# Mutations in a minibinder against a Rhodobacterales methyltransferase domain-containing protein

Sequence of the target, a methyltransferase domain-containing protein from Rhodobacterales: MDEAESKRDRVRTRLLQSLPKGGRVAEVGVWEGAFSRKILDICEPAELHLIDPWLYQPEFPNTGFGRRKNEELMEQKYQAVCAAFADDPRVKIHRAMSDVALGGFADGYFDWVYLDGNHNEPFIGADIALSLQKVKPDGLITGDDFNWMSEAQGAPVKRAVEQAVADLGSMASLKTMANQWIVTLGRPV

Sequence of the starting minibinder: MTEEDKKLVAEFLNPDGTMKPIEKPTDEQYEAMDEVNVATMLYLETGDPKELIEALKELKKAVEQ

Predicted complex (target, then binder):
């Protein structure tokens, strides 16, 4: 029996349908690669860079990768992703922390980057800042969980995204599609 | 929305649409919370609470297990 598509899956599909086709793109926070498959099918990128450490991090219990049940599953998830995309030359897998992986690309390398890594401060802000350097001047960054709540930090994703847009002023605009966020960089006049 | 629906919303959501804390959520509860977060933004976007009420009923079932 086909399970009903979750609201999250439906809105993320709608997001991908709105993004540019082709080009060089990255997904930060890959998990099991289900969304990675959707990116390939819908956006048809020339390059898809998958970035995830697949590392249990118990200091972040409010995340999937911080929950004890997933400690033993991180290597399995990584190997499954490698197997799923082994024969697709468009896919490049980076088992690394996002700052290390993103830092290795030239500025302006990507058409867009999708952020779904560590939503806590200061990691979400660091991912946004690096992604803004690594996308084209007229590219975009996008991500999950805009209204995600942390007991310790309130709404860190929303705050970091809004701060980045405020800092860029007229060079950026923010749009949401449900809980998916898109920061589009403006072209200079 | 019915009065029953309004009570369900208030049980789990603050007036600004943010979710009230749930202590040490189970994995099933986290999945349901994710659906509520999406549905909340859909409600704010469209004005139609149908999917939010559905998601909150599922979260309530997961919390009460």
């Amino acid at each position: 029996m086909d399970e009903a598509e979750s609201k999250r899956d439906r809105v993320r599909t709608r997001l991908l349908q709105s993004l540019p086709k082709g080009g060089r793109v990255a997904e930060v926070g890959v998990w099991e690669g289900a969304f990675s498959r959707k990116i390939l099918d819908i956006c048809e990128p020339a390059e898809l860079h998958l970035i995830d450490p697949w590392l249990y991090q118990p200091e972040f219990p409010n995340t999937g990768f911080g929950r004890r049940k997933n400690e033993e599953l991180m290597e399995q998830k990584y190997q499954a992703v490698c197997a799923a995309f082994a024969d697709d030359p468009r896919v490049k897998i980076h088992r690394a922390m996002s700052d290390v992986a993103l830092g290795g690309f030239a500025d302006g390398y990507f058409d867009w980057v999708y952020l779904d890594g560590n939503h806590n401060e200061p990691f979400i802000g660091a991912d946004i800042a690096l992604s803004l350097q690594k996308v084209k001047p007229d590219g975009l960054i996008t991500g999950d969980d805009f209204n995600w709540m942390s007991e310790a930090q309130g709404a860190p994703v929303k705050r970091a995204v809004e701060q980045a847009v405020a800092d860029l002023g007229s060079m950026a605009s923010l749009k949401t599609m449900a809980n998916q966020w898109i920061v589009t960089l403006g072209r200079p006049v | 929305m019915t009065e029953e629906d309004k009570k369900l919303v208030a049980e789990f959501l603050n007036p600004d649409g943010t979710m009230k804390p749930i202590e040490k959520p189970t994995d099933e509860q986290y999945e349901a919370m994710d659906e509520v977060n999406v549905a909340t933004m859909l409600y704010l976007e469209t004005g139609d609470p149908k999917e939010l009420i559905e998601a909150l009923k599922e979260l309530k079932k997961a919390v009460e297990q």

All structures and binding outcomes described here were computed, and none was measured.

## E to Q at position 45

Changing E to Q at binder position 45, in helix 2, made the mutant rank far lower than the starting design, which remained the reference. E45 had formed a salt bridge with target R14 and a hydrogen bond to the backbone of A178. The mutant had no reliable pose. Since glutamine keeps the size but not the charge, the carboxylate probably mattered.

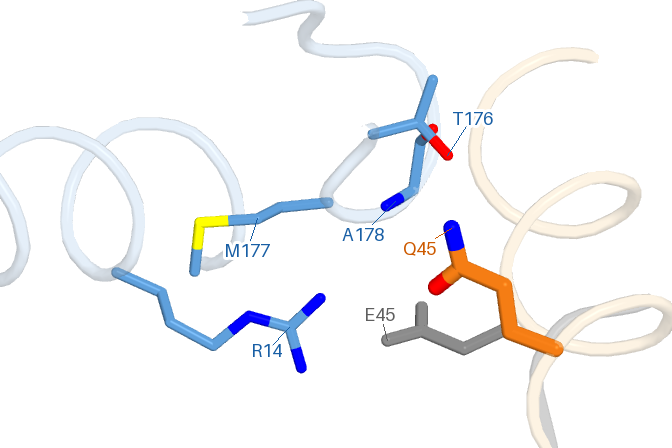
E to Q at position 45, overlaid on the reference pose near R14 and A178, with the old side chain gray, the new one orange and target residues blue. Only one of the repeated predictions is pictured each time, with dashes for its possible hydrogen bonds; some don't hold up in repeat predictions, and the text doesn't count them.

## E to F at position 45

With E to F at position 45, predicted affinity fell steeply. No trustworthy pose emerged, but a phenyl ring could have replaced neither polar bond to target R14 and A178.

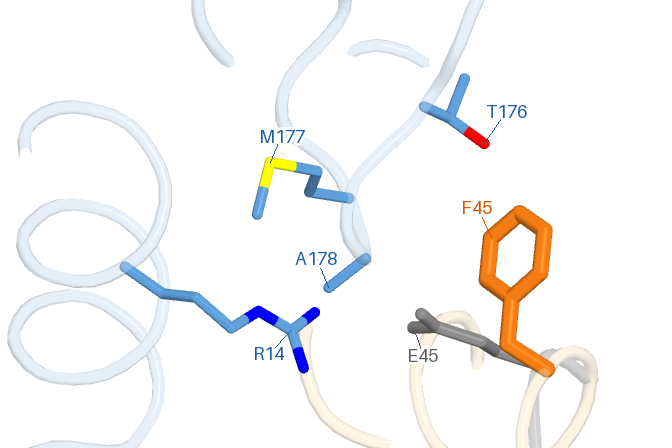
E to F at position 45, overlaid on the reference pose near R14 and A178.

## D to E at position 27

The mutation of D to E at position 27, in helix 2, outperformed the starting design in silico and became the reference. D27 had formed salt bridges with target loop residues R67 and K69 and rested against K69. E27 kept only the R67 bridge but packed against both. Binder E35 also gained a hydrogen bond to the backbone of target R8. The extra methylene may have improved the fit against these long basic side chains.

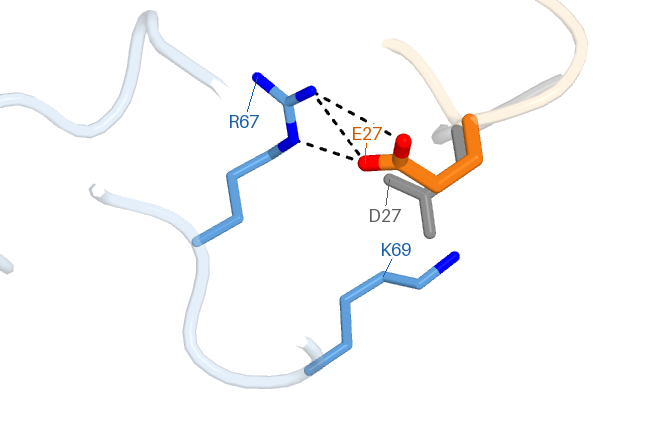
D to E at position 27, with target R67 and K69.

## N to Y at position 37

N to Y at position 37, in helix 2, was computed to be highly unfavorable. N37 had lain against target N147, sharing a backbone hydrogen bond with it. The mutant could not be placed with confidence, perhaps because this close polar contact did not suit a large ring.

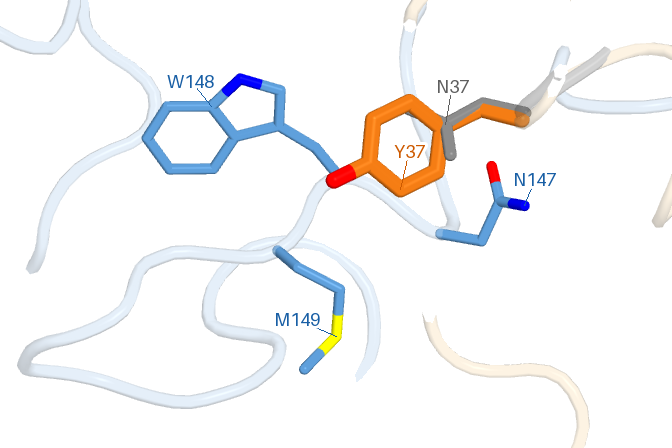
N to Y at position 37, overlaid on the reference pose near N147, W148 and M149.

## E to D at position 31

Predicted affinity hardly moved with E to D at position 31, in helix 2, and the reference was kept. E31 had made no lasting contact, whereas D31 formed salt bridges with target R67 and K69. These came in a different pose, so they were not simply additions to the existing interface.

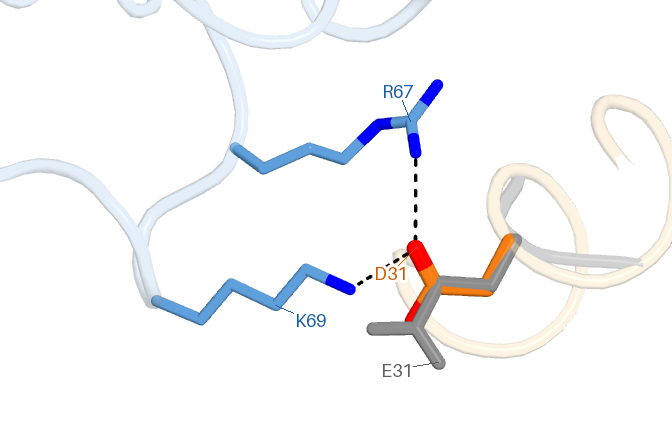
E to D at position 31 beside R67 and K69, with the reference binder overlaid on the new pose.

## I to R at position 22

The mutant with I to R at loop position 22 ranked about level with the reference and was not retained. Neither side chain touched the target consistently, which probably explains the tolerance for a new charge.

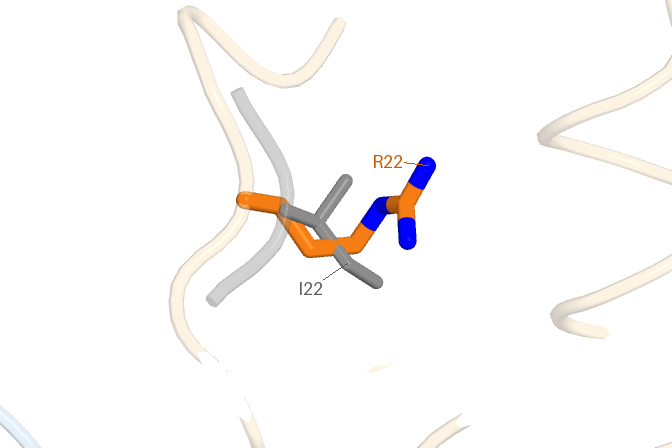
I to R at position 22, with no target residue near enough to draw.

## E to V at position 45

E to V at position 45 underperformed badly in silico. In the current reference, E45 lay against target M177 and hydrogen-bonded to the A178 backbone, without the earlier R14 bridge. Valine has no side-chain group to accept that bond, and the mutant's pose was uncertain.

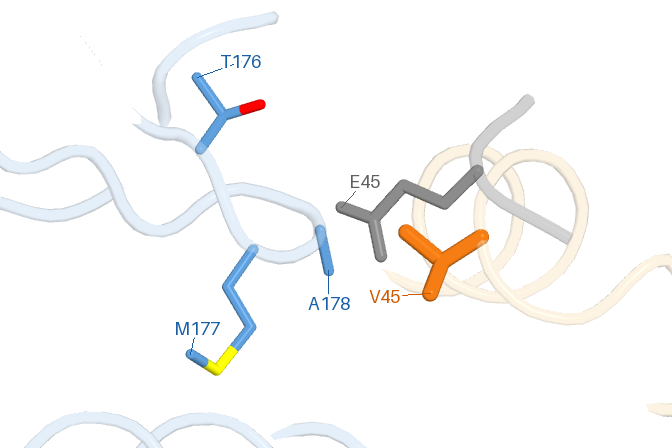
E to V at position 45, with target T176, M177 and A178.

## Y to N at position 30

Replacing Y with N at position 30, in helix 2, sharply lowered predicted affinity. Y30 had packed against target R67, and the mutant yielded no dependable pose. An aromatic ring offers arginine a broad surface that a small amide presumably could not match.

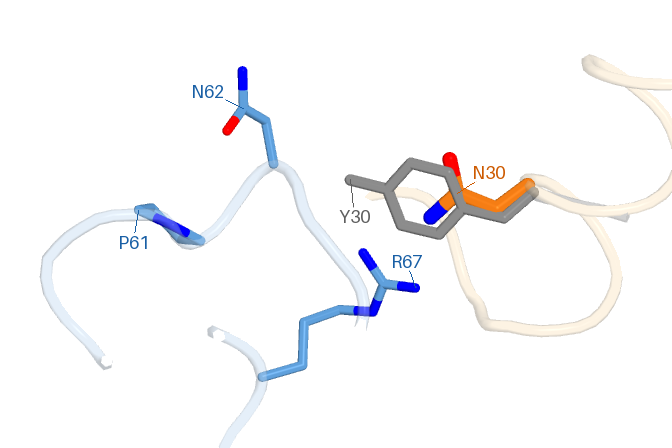
Y to N at position 30, overlaid on the reference pose near P61, N62 and R67.

## N to L at position 37

N to L at position 37 ranked far below the reference. Leucine packed on target A178 in place of the contacts with N147, and the binder shifted. Its Y30 left R67 for D145 and N147, E27 lost its packing on K69, and P25 replaced T18 against M149. Together with the tyrosine mutant, this suggested a need for a small polar side chain.

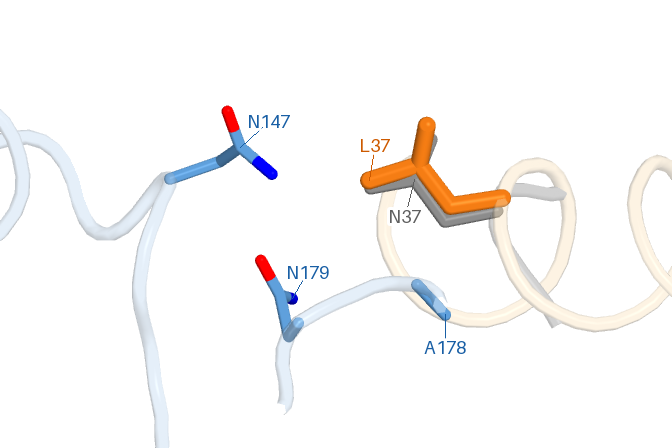
N to L at position 37 near N147, A178 and N179, with the reference binder overlaid on the new pose.

## E to T at position 45

A large drop in predicted affinity followed E to T at position 45. No reliable pose was found. Threonine can form hydrogen bonds, but being short and neutral, it probably could not reproduce the glutamate's bond to target A178.

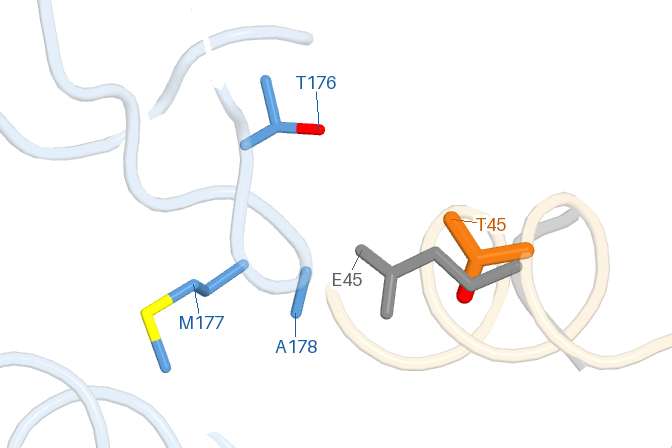
E to T at position 45, overlaid on the reference pose near T176, M177 and A178.

## V to W at position 38

The mutation of V to W at position 38, in helix 2, was computed to be strongly unfavorable. V38 had nestled against K7, R8 and V11 on a target helix, and W38 kept only the first two. The pose shifted, and binder E27 lost its R67 bridge and K69 packing. New contacts, including Y30 on target P61, did not compensate. The indole was probably too bulky.

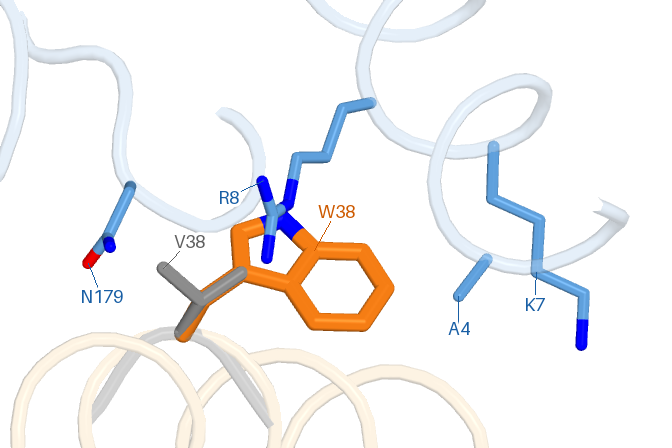
V to W at position 38 near K7, R8 and N179, with the reference binder overlaid on the new pose.

## M to L at position 19

With M to L at loop position 19, the mutant ranked higher and became the reference, now carrying L19 and E27. Both methionine and leucine only grazed target M149, so the contacts did not explain the gain.

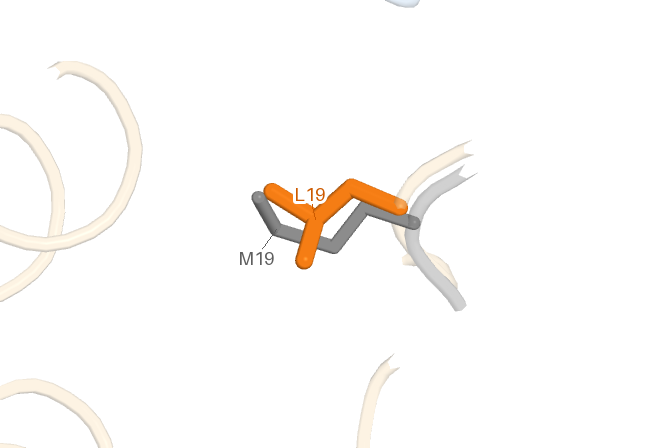
M to L at position 19, with no target residue near enough to draw.

## E to V at position 27

Predicted affinity fell sharply with E to V at position 27. The salt bridge to target R67 and the packing on R67 and K69 gave way to a contact with E151. In the shifted pose, binder Y30 moved from R67 to M149, and D34 bonded to R8 and N147. Unlike either acid, valine apparently could not hold the basic loop.

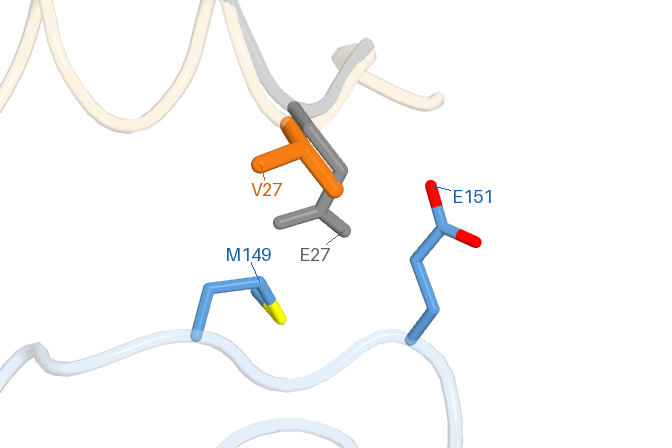
E to V at position 27 near M149 and E151, with the reference binder overlaid on the new pose.

## E to Q at position 51

E to Q at position 51, in helix 3, fell far short of the reference in silico. E51 had packed on target K7 and formed a salt bridge with R10. In a different pose, Q51 merely brushed E3 and A4, suggesting that the charge had helped to orient the binder.

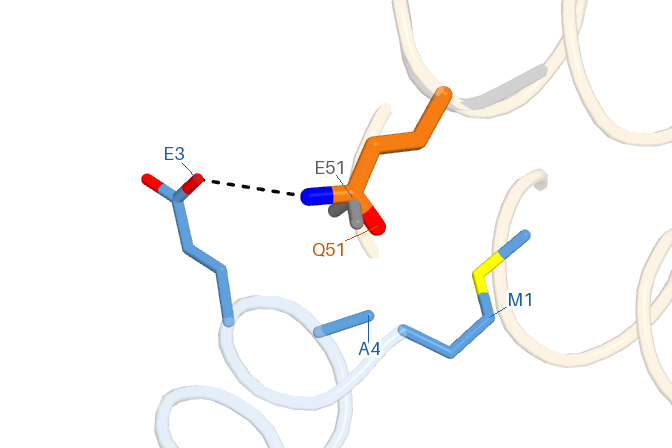
E to Q at position 51 near M1, E3 and A4, with the reference binder overlaid on the new pose.

## V to Y at position 38

The mutant with V to Y at position 38 ranked much lower. Y38 kept valine's contacts with target K7, R8 and V11, added A178 and N179, and hydrogen-bonded to D144 and Q180. However, the binder shifted, parting T18 from target M149, E27 from K69 and E35 from S6. As with tryptophan, accommodating a ring seemed to cost more elsewhere than it gained locally.

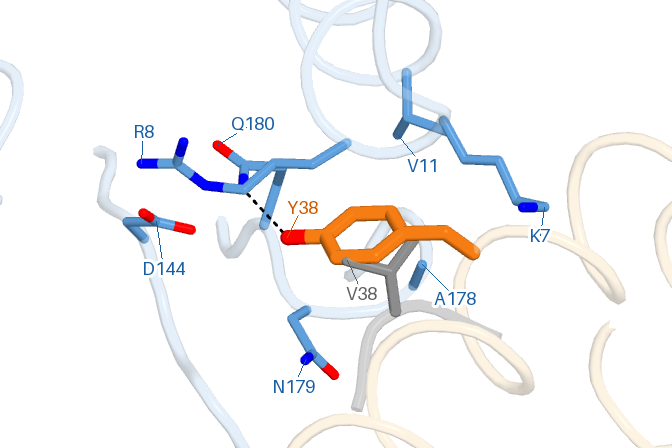
V to Y at position 38, with target K7, R8, V11, D144, A178, N179 and Q180.

## E to R at position 45

Changing E to R at position 45 greatly reduced predicted affinity and left the pose unresolved. Arginine donates hydrogen bonds, so it was unlikely to replace glutamate as an acceptor at the target A178 backbone. It would also have put a positive charge near R14.

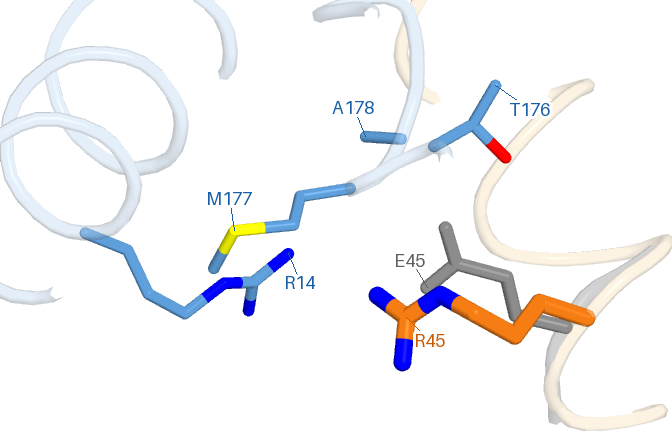
E to R at position 45, overlaid on the reference pose near R14 and A178.

## E to D at position 51

E to D at position 51 underperformed by a wide margin in silico. D51 kept the charge but made no stable contact, giving up target K7 and R10. As the pose shifted, binder E27 traded its R67 bridge and K69 packing for contacts with R68. Taken with the glutamine mutant, this implied that both length and charge mattered.

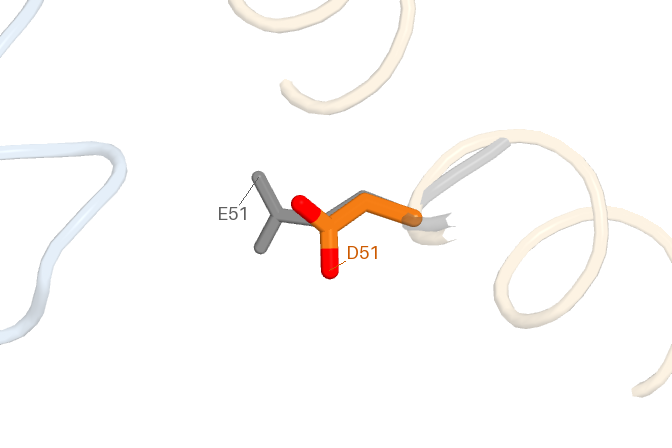
E to D at position 51, with the reference binder overlaid on the new pose and no target residue near enough to draw.

## The final design

The best design combined D to E at position 27 with M to L at position 19. It ranked far higher than the starting design, with a confidently predicted interface.

Final sequence: MTEEDKKLVAEFLNPDGTLKPIEKPTEEQYEAMDEVNVATMLYLETGDPKELIEALKELKKAVEQ

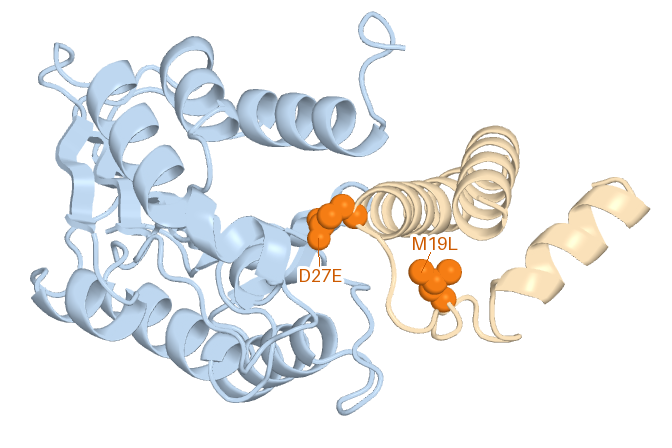
The final complex, with the target pale blue, the binder pale orange and the mutated side chains as orange spheres.

## What the target wants from a binder

The predictions favored acids of suitable reach against the target's basic surfaces. Binder E27 met R67 and K69, supported by the aromatic Y30 on R67, while E51 met K7 and R10. Position 45 favored glutamate, which bonded to the A178 backbone, over every replacement tried.

In the middle of helix 2, the predictions favored compact side chains: polar N37 against target N147 and hydrophobic V38 against K7, R8 and V11. Binder E35, A39, M41, L42 and E54, with T18 and P21 in the loop, also contributed contacts but were not varied. Leucine was preferred at position 19 for no evident reason.

The changes to avoid, by these predictions, were removing the charge at 27, 45 or 51, shortening E51, replacing Y30 with a small amide, placing leucine at 37, and introducing rings at 37 or 38. New contacts that came with a displaced binder never raised predicted affinity.